A binder for the DUF3080 domain-containing protein from Photobacterium has to satisfy two kinds of chemistry at once. The site offers an exposed strand, whose backbone needs hydrogen-bond partners, beside helices that mix greasy side chains with polar and charged ones. All structures and effects described here are computed, and none rests on a binding measurement.

The target sequence is: MPNKFNSTLKTFTLALGLVLLLAGCKQNSSEAAFDNYHQRLTNVLDIDPTPIPNTDVLPLPQKRDLNQALPDIRIGLLDAYELRQCGLFQLIAERNSILGKVQDKTRSLQYELLFLNGLSYCLTQLKPDSDLVAELTPIYQQKQQQLPMIFWNMIFTGEEWRKQLTLGHELVDSEKSNAFLTSLSAFSYVADLINNNVTTTPAPIAPTLIEKKYQDLIHHQQQIYNSRYLGDLFYSLARTTTWLNAITTQLNANQDLILCGNNMNQQKAKYLRNVFYKFYVADIQRYLAHLDSQYQQIQPVLQQIHQQLNQAPIQVTPDMQGYIDAYINGEAYRQFHQATLDHVKFWQRLFKQCNFKVGQ

The starting binder, a 76-residue miniprotein, is: MKKKKKIKVYLNEDLLEIFAAYLKAIFPNRVEIKIFDNNYVEIEFDEDNEEIEKEIEKVIKKFKKLQESSKYEIPI

The two are predicted to dock like this:
Amino acid sequence: MPNKFNSTLKTFTLALGLVLLLAGCKQNSSEAAFDNYHQRLTNVLDIDPTPIPNTDVLPLPQKRDLNQALPDIRIGLLDAYELRQCGLFQLIAERNSILGKVQDKTRSLQYELLFLNGLSYCLTQLKPDSDLVAELTPIYQQKQQQLPMIFWNMIFTGEEWRKQLTLGHELVDSEKSNAFLTSLSAFSYVADLINNNVTTTPAPIAPTLIEKKYQDLIHHQQQIYNSRYLGDLFYSLARTTTWLNAITTQLNANQDLILCGNNMNQQKAKYLRNVFYKFYVADIQRYLAHLDSQYQQIQPVLQQIHQQLNQAPIQVTPDMQGYIDAYINGEAYRQFHQATLDHVKFWQRLFKQCNFKVGQ
Amino acid sequence: MKKKKKIKVYLNEDLLEIFAAYLKAIFPNRVEIKIFDNNYVEIEFDEDNEEIEKEIEKVIKKFKKLQESSKYEIPI
Repeated sequence: MPNKFNSTLKTFTLALGLVLLLAGCKQNSSEAAFDNYHQRLTNVLDIDPTPIPNTDVLPLPQKRDLNQALPDIRIGLLDAYELRQCGLFQLIAERNSILGKVQDKTRSLQYELLFLNGLSYCLTQLKPDSDLVAELTPIYQQKQQQLPMIFWNMIFTGEEWRKQLTLGHELVDSEKSNAFLTSLSAFSYVADLINNNVTTTPAPIAPTLIEKKYQDLIHHQQQIYNSRYLGDLFYSLARTTTWLNAITTQLNANQDLILCGNNMNQQKAKYLRNVFYKFYVADIQRYLAHLDSQYQQIQPVLQQIHQQLNQAPIQVTPDMQGYIDAYINGEAYRQFHQATLDHVKFWQRLFKQCNFKVGQ
Repeated sequence: MKKKKKIKVYLNEDLLEIFAAYLKAIFPNRVEIKIFDNNYVEIEFDEDNEEIEKEIEKVIKKFKKLQESSKYEIPI
């Protein structure tokens, strides 16, 4: 008997299995859910779906336009060596090493925090009337005043946050909440770090003890670097606004196709009610509530960070102000919220006109 | 096999300990440093590490300059 038939069947079975695996990998596409909802609505109305516009977003400006200039602060090497008696010389020397000269923005911030705590400690250990204390006191004050700009540079010009703040191209996946939780935790850590070091003056701590205190900074910045969650969330607010406004506009323009009232054939209205419960409530509304909830939890943390840094003379370009207003100060969210309300108003009007009971 | 390289540095007596401390701080666990009789510092490191050698030479030049002018400032 020829083996050709069994080989063809085995090949077809393997190919079908592979297709099913690929389909399983794509079944959480939130864009497809909006497209399906739109198709279902227009099918009931016997109309062609309106084209969905491109979504315009405000890009994060280039880092050279965001970087804040920091004056170089120097002391004599012999004075730096005298700080060995309070443990600060090691830290100063490490800043001047090969690795210290090429530090990224996160490690630069870590150094500045360690330096401020260590210098504060040194000022408690040195003779108060010494020439060294007289030299170091104004340096401490100057370093404190620079700290908001150092945080700003880490956030807006550093690799980790720029990856998160760069706008995405796809809707966030409603089933991937881990990126939200780890990102919120890391953003909250940075907000607390700013509050504890910019808003308040931390207590003096010996340099060897301080190293443990800021080890979590590197970890949280890595967690920020591990995803594009925030930029995808910002895009999703704008993209769902585009979808909802386009669909709402098409529905309002075609209201005359929907017959409601006593002794009228309500068949299209009843089919639309089925689309409402099966696709809008089950898929679209749940997704929108997901975005709304996540943004409402993240936005206060981002706004706190911005407000705390804005206490310093930070130079902000018009493009960066536009980015902040849209995504940190919530203009994109308010447009999203309004688009959601306008869409729901169509359904409320339909249910009233057709005497449908809500929640049934 | 990795070979070690040694450099001798002659500095004023009062700068030898500072020089050794500075090098140990900028190259932790990458150089061995000994001070001999308040006369010189001997620096030992892996021969194949050109970056360390270049930085050591820069530090030597800076300490020679400090010795001549009594002034050398570093970023903090």

The binder lays two helices against the site and pairs its C-terminal segment with the target's backbone from I73 to L77. Each step mutates the template, meaning the best design so far, and is compared with it.

Once F27H is in the sequence, predicted affinity is essentially unchanged. Neither ring makes lasting contact with the target from this binder loop, so the added polarity has no evident partner. The template keeps F27.

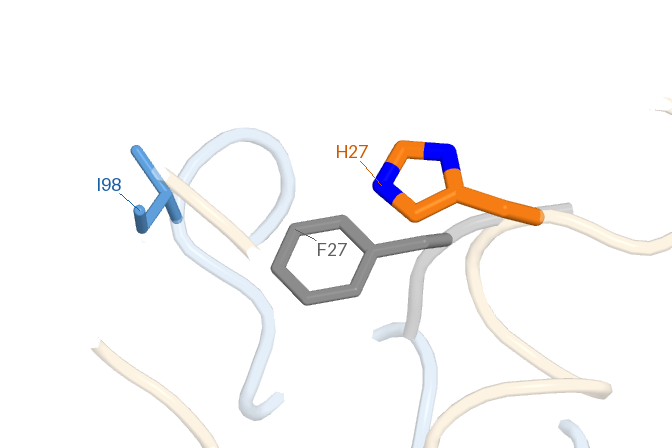
F27H near target I98, with the old side chain in gray, the new one in orange and target residues in blue. In every panel, a dashed line is a polar contact in that particular model; the description keeps to bonds found in a majority of the models.

Against the template, I76W is predicted to bind about equally well and is not retained. The binder's terminal isoleucine nestles among target I73, I75, I92, F115 and I139. Tryptophan gives up the side-chain contacts with I73 and I139 and a backbone hydrogen bond to Y111, but reaches target D79, A80, L83 and L136. The pocket seems to accommodate a larger hydrophobe by trading one set of contacts for another.

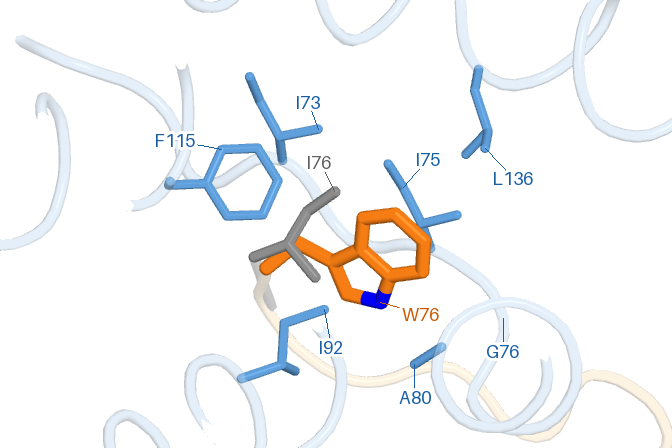
I76W among target I73, I75, A80, I92, F115 and L136.

If I18A and I76K are engineered into the binder, the target is expected to find it a looser partner. The complex can no longer be modelled reliably, and both are discarded. Alanine shortens a first-helix side chain that rested on target Y81, while lysine brings charge to a hydrophobic pocket. Either could be costly, and this step cannot separate them.

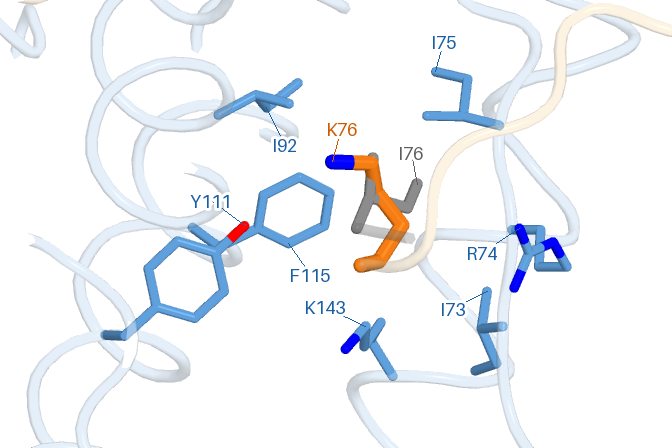
I76K with target I73, I75, I92, Y111, F115 and K143.

The prediction for F27V is affinity-neutral. Valine, like phenylalanine and histidine, stays clear of the target, suggesting that this loop position contributes little to recognition. The template stands.

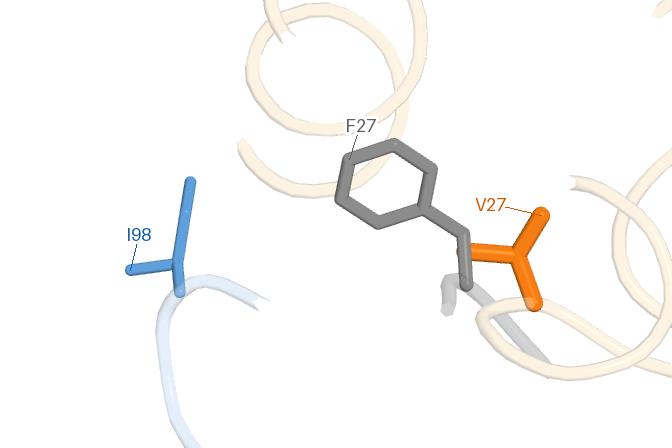
F27V near target I98.

With I26A, F63N and P75E in the sequence, predicted affinity is lower, and the set is rejected. In the template, binder I26 meets target A93 and S97, F63 covers target L77, and P75 lies against target R74 and N96. The mutations remove hydrophobic bulk from both helices and add charge to the terminal strand, but no dependable binding geometry emerges to show which matters.

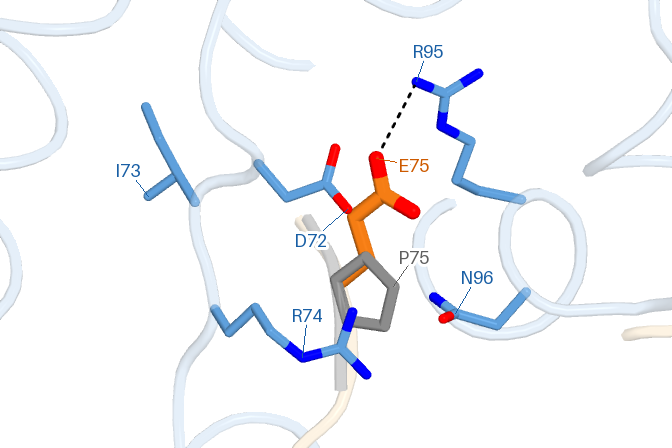
P75E with target D72, R74, R95 and N96.

Relative to the template, P75L is predicted to make an equivalent binder, so proline stays. Leucine touches target D72 and R74 and preserves the backbone hydrogen bond to target N96. A nonpolar side chain presumably has little to gain among these charged neighbors.

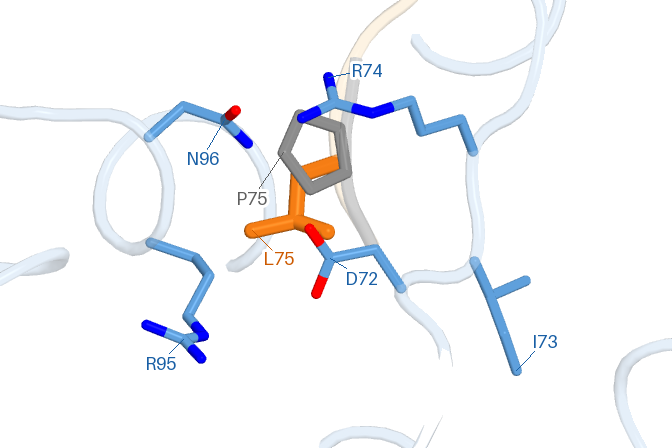
P75L beside target D72, R74, R95 and N96.

If P75E alone is introduced, the target should meet a tighter partner, according to the model. Glutamate keeps the backbone bond to target N96, lies along D72 and R74, and forms a salt bridge with target R95. The basic neighbors plausibly outweigh repulsion from D72 and the loss of binder F63's contact with target L77. E75 enters the template, and the earlier triple's setback now points to I26A, F63N or the combination.

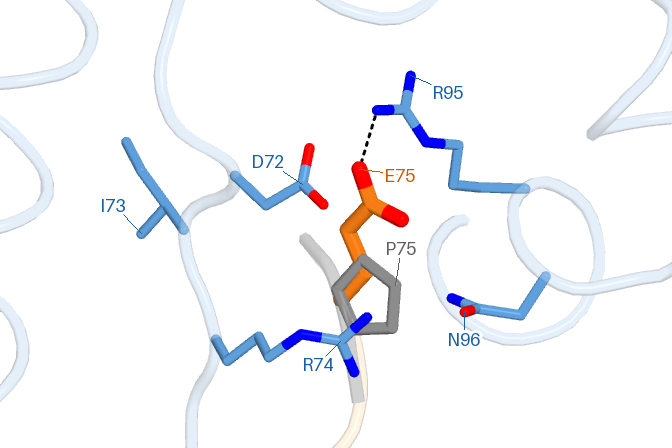
P75E beside target D72, R74, R95 and N96.

The pair I18V and E55N is computed to be affinity-enhancing, and both join the template. Valine still touches target L77 and Y81, though no longer L78. On the binder's second helix, a glutamate that grazed target I98 becomes an asparagine against L99. Binder K62 also gains a hydrogen bond to the backbone of target N96, and I26 reaches target E94. Removing charge beside a greasy patch may help, as may a closer seating of the helices, but neither mutation is tested alone.

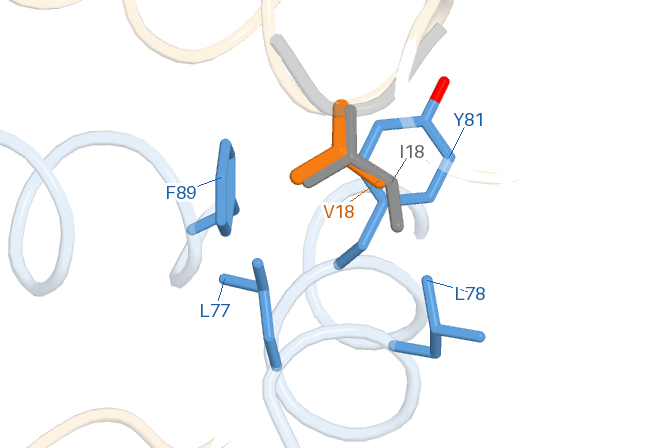
I18V with target L77, L78, Y81 and F89.

Once K58E, L66M and I76V are in place, predicted affinity is higher, and all three are carried forward. Position 58 reverses its charge yet still leans on target I98. Flexible methionine settles against target L77, which leucine only brushed. Valine loses target I139 but holds the rest of the pocket and recovers the backbone bond to Y111, while binder V18 reaches target F89. Better coverage of L77 is one plausible reason, though the credit belongs to the group.

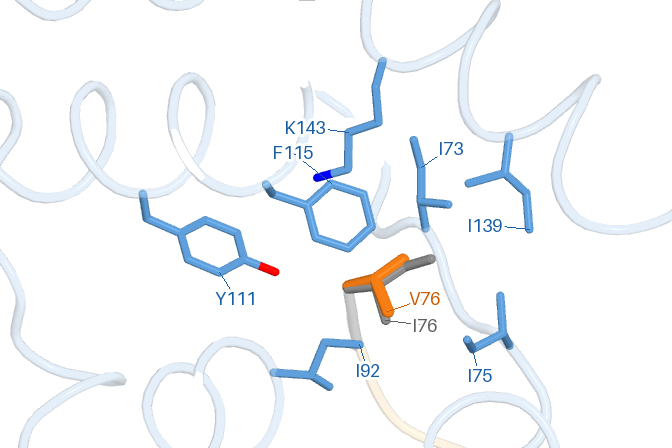
I76V among target I73, I75, I92, Y111, F115, I139 and K143.

Against the template, K54M with K62M is predicted to leave binding much the same, and neither is adopted. Binder M54 just skims target I98. Replacing K62 removes both its hydrogen bond to the backbone of target N96 and its unfavorable proximity to target K101, effects that may cancel. Binder Y22 meanwhile gains a bond to the backbone of target A93.

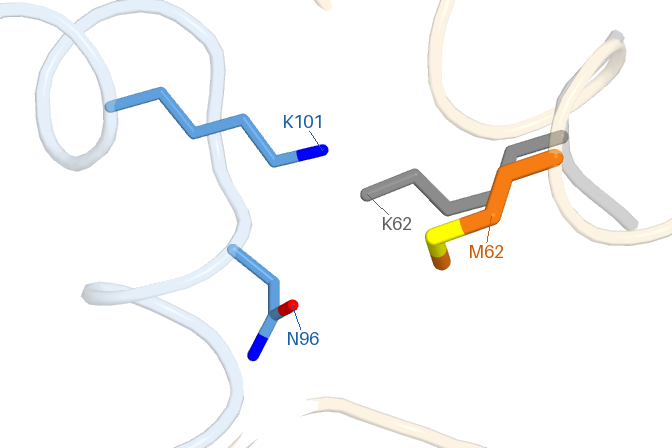
K62M with target N96 and K101.

Engineering E73Q, I74V and E75D into the binder's terminal strand is expected to give the target a looser partner, so the template stands. Binder position 73 makes only glancing contact either way. Valine retains isoleucine's neighbors, target L77, I92 and N96, with less bulk. Aspartate forms a salt bridge to target R74 but loses glutamate's close fit along D72 and R74, and binder M66 leaves target L77. Shorter side chains may fill the site less well, and the new ion pair does not rescue the set.

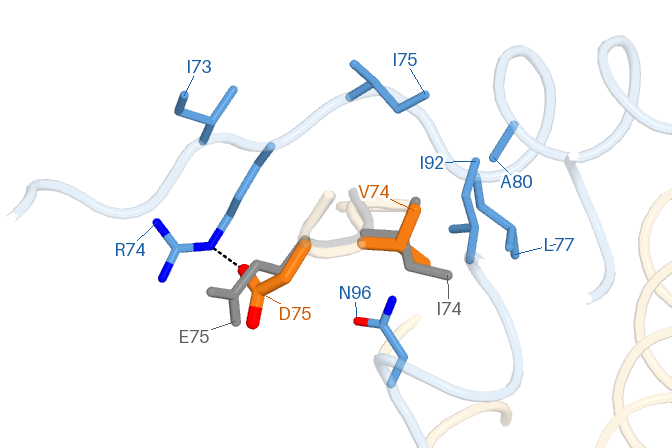
I74V and E75D with target R74, I75, L77, I92 and N96.

K54M on its own registers as affinity-neutral in the prediction and is set aside. Lysine makes no persistent contact from this second-helix position, and methionine reaches only the fringe of target I98, probably too little to bury useful surface.

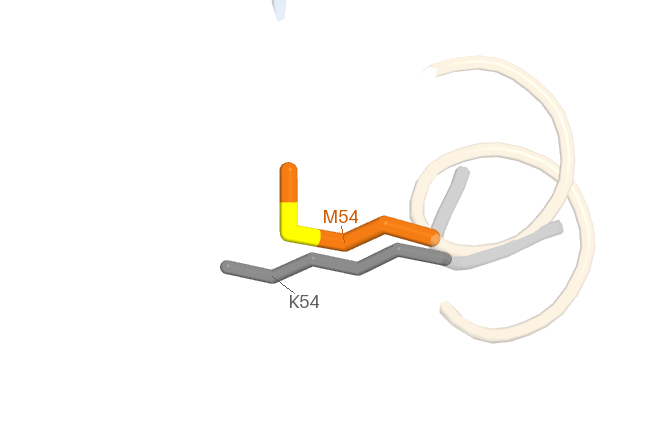
K54M, with no target residue close enough to draw.

With I7V and E53R in the sequence, computed affinity stays about level. These positions, in the binder's first strand and second helix, lie off the interface before and after, which may explain why even a charge reversal passes unnoticed. Neither is kept.

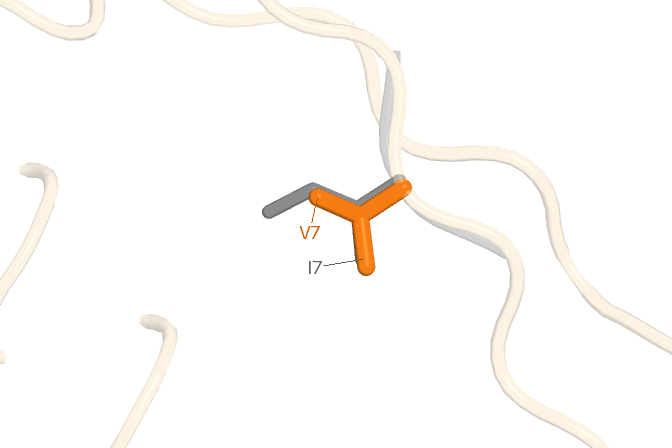
I7V, with no target residue within drawing range.

Compared with the template, F19L, Y22L and I43V together are predicted to make a poorer binder and are dropped. Binder Y22 spans target F89, A93 and N96 and hydrogen-bonds to the N96 backbone. Leucine keeps F89 and A93 but has no hydroxyl and loses N96. Binder M66 also slips off target L77, and new hydrogen bonds to target Q90 and I98 do not compensate. Tyrosine's loss is a natural suspect, although positions 19 and 43, which do not touch the target, could act through the binder's own fold.

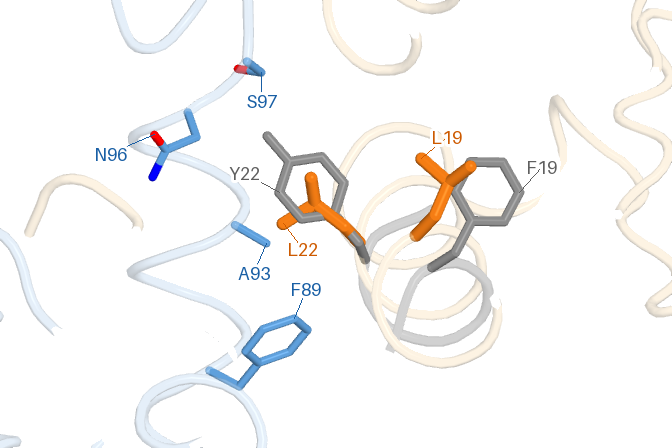
Y22L and F19L with target F89, A93, N96 and S97.

If K4I is built in, the modelled partnership is neither tighter nor looser. This position in the binder's first strand engages the target with neither side chain, so the extra hydrophobicity has nothing to cover. K4 remains.

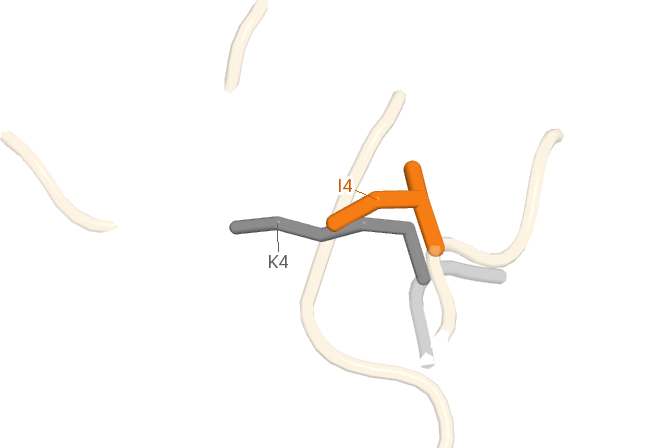
K4I, with no target residue near enough to show.

The forecast for S69T is affinity-neutral, and serine stays. The added methyl group, late in the binder's second helix, finds no target partner. Binder V18 loses target F89, as it does in several other neutral steps, so that contact appears dispensable.

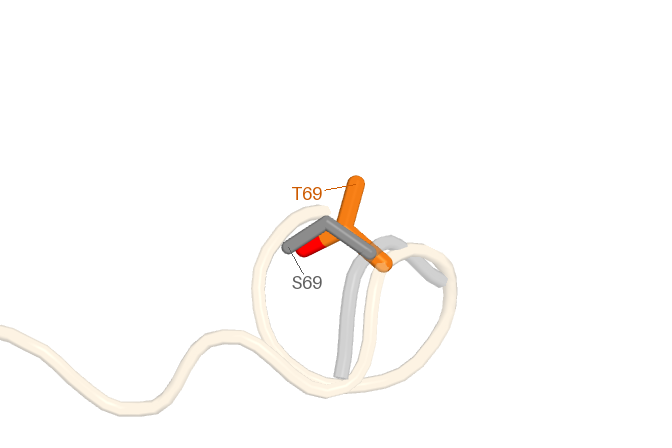
S69T, with no target residue close enough to draw.

Once I26V and V59I are in the sequence, predicted affinity is about the same, and the template is retained. Valine preserves isoleucine's contacts with target A93 and S97, while position 59 stays off the interface. Binder Y22 gains a bond to the backbone of target A93 and K62 moves away from target K101, with no evident net benefit.

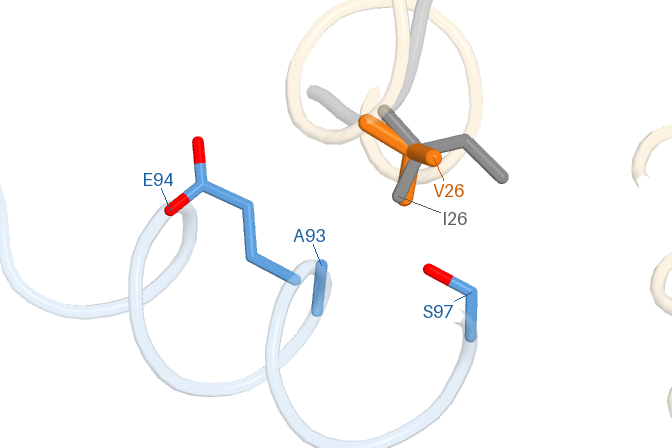
I26V with target A93, E94 and S97.

The best design carries I18V, E55N, K58E, L66M, P75E and I76V. It forms a confidently modelled interface and is predicted to bind far better than the starting design.

Its sequence is: MKKKKKIKVYLNEDLLEVFAAYLKAIFPNRVEIKIFDNNYVEIEFDEDNEEIEKNIEEVIKKFKKMQESSKYEIEV

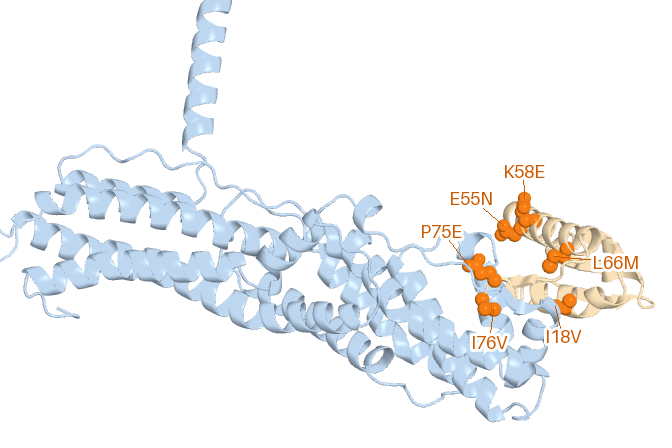
The final complex, with the target in pale blue, the binder in pale orange and side chains that differ from the start as orange spheres.

For this target, the predictions favor a terminal segment that pairs with the exposed backbone through binder positions 72, 74 and 76. Position 74 is served by isoleucine against target L77 and I92, and position 76 by a hydrophobe, with valine in the best design and isoleucine or tryptophan also accommodated. Between them, glutamate is preferred to proline or leucine at 75, near target R74 and R95, although its salt bridge does not persist in the final model.

On the helices, the favored design places binder V18 against target Y81, Y22 across F89, A93 and N96, and isoleucine or valine at 26 against A93 and S97. Binder F63 and M66 cover target L77, while N55 and E58 border I98. The predictions discourage combinations that put charge in the terminal pocket, strip bulk from the helical contacts, shorten the strand's side chains or remove Y22, though each warning comes from grouped mutations. The substitutions tried away from the interface offer no predicted gain.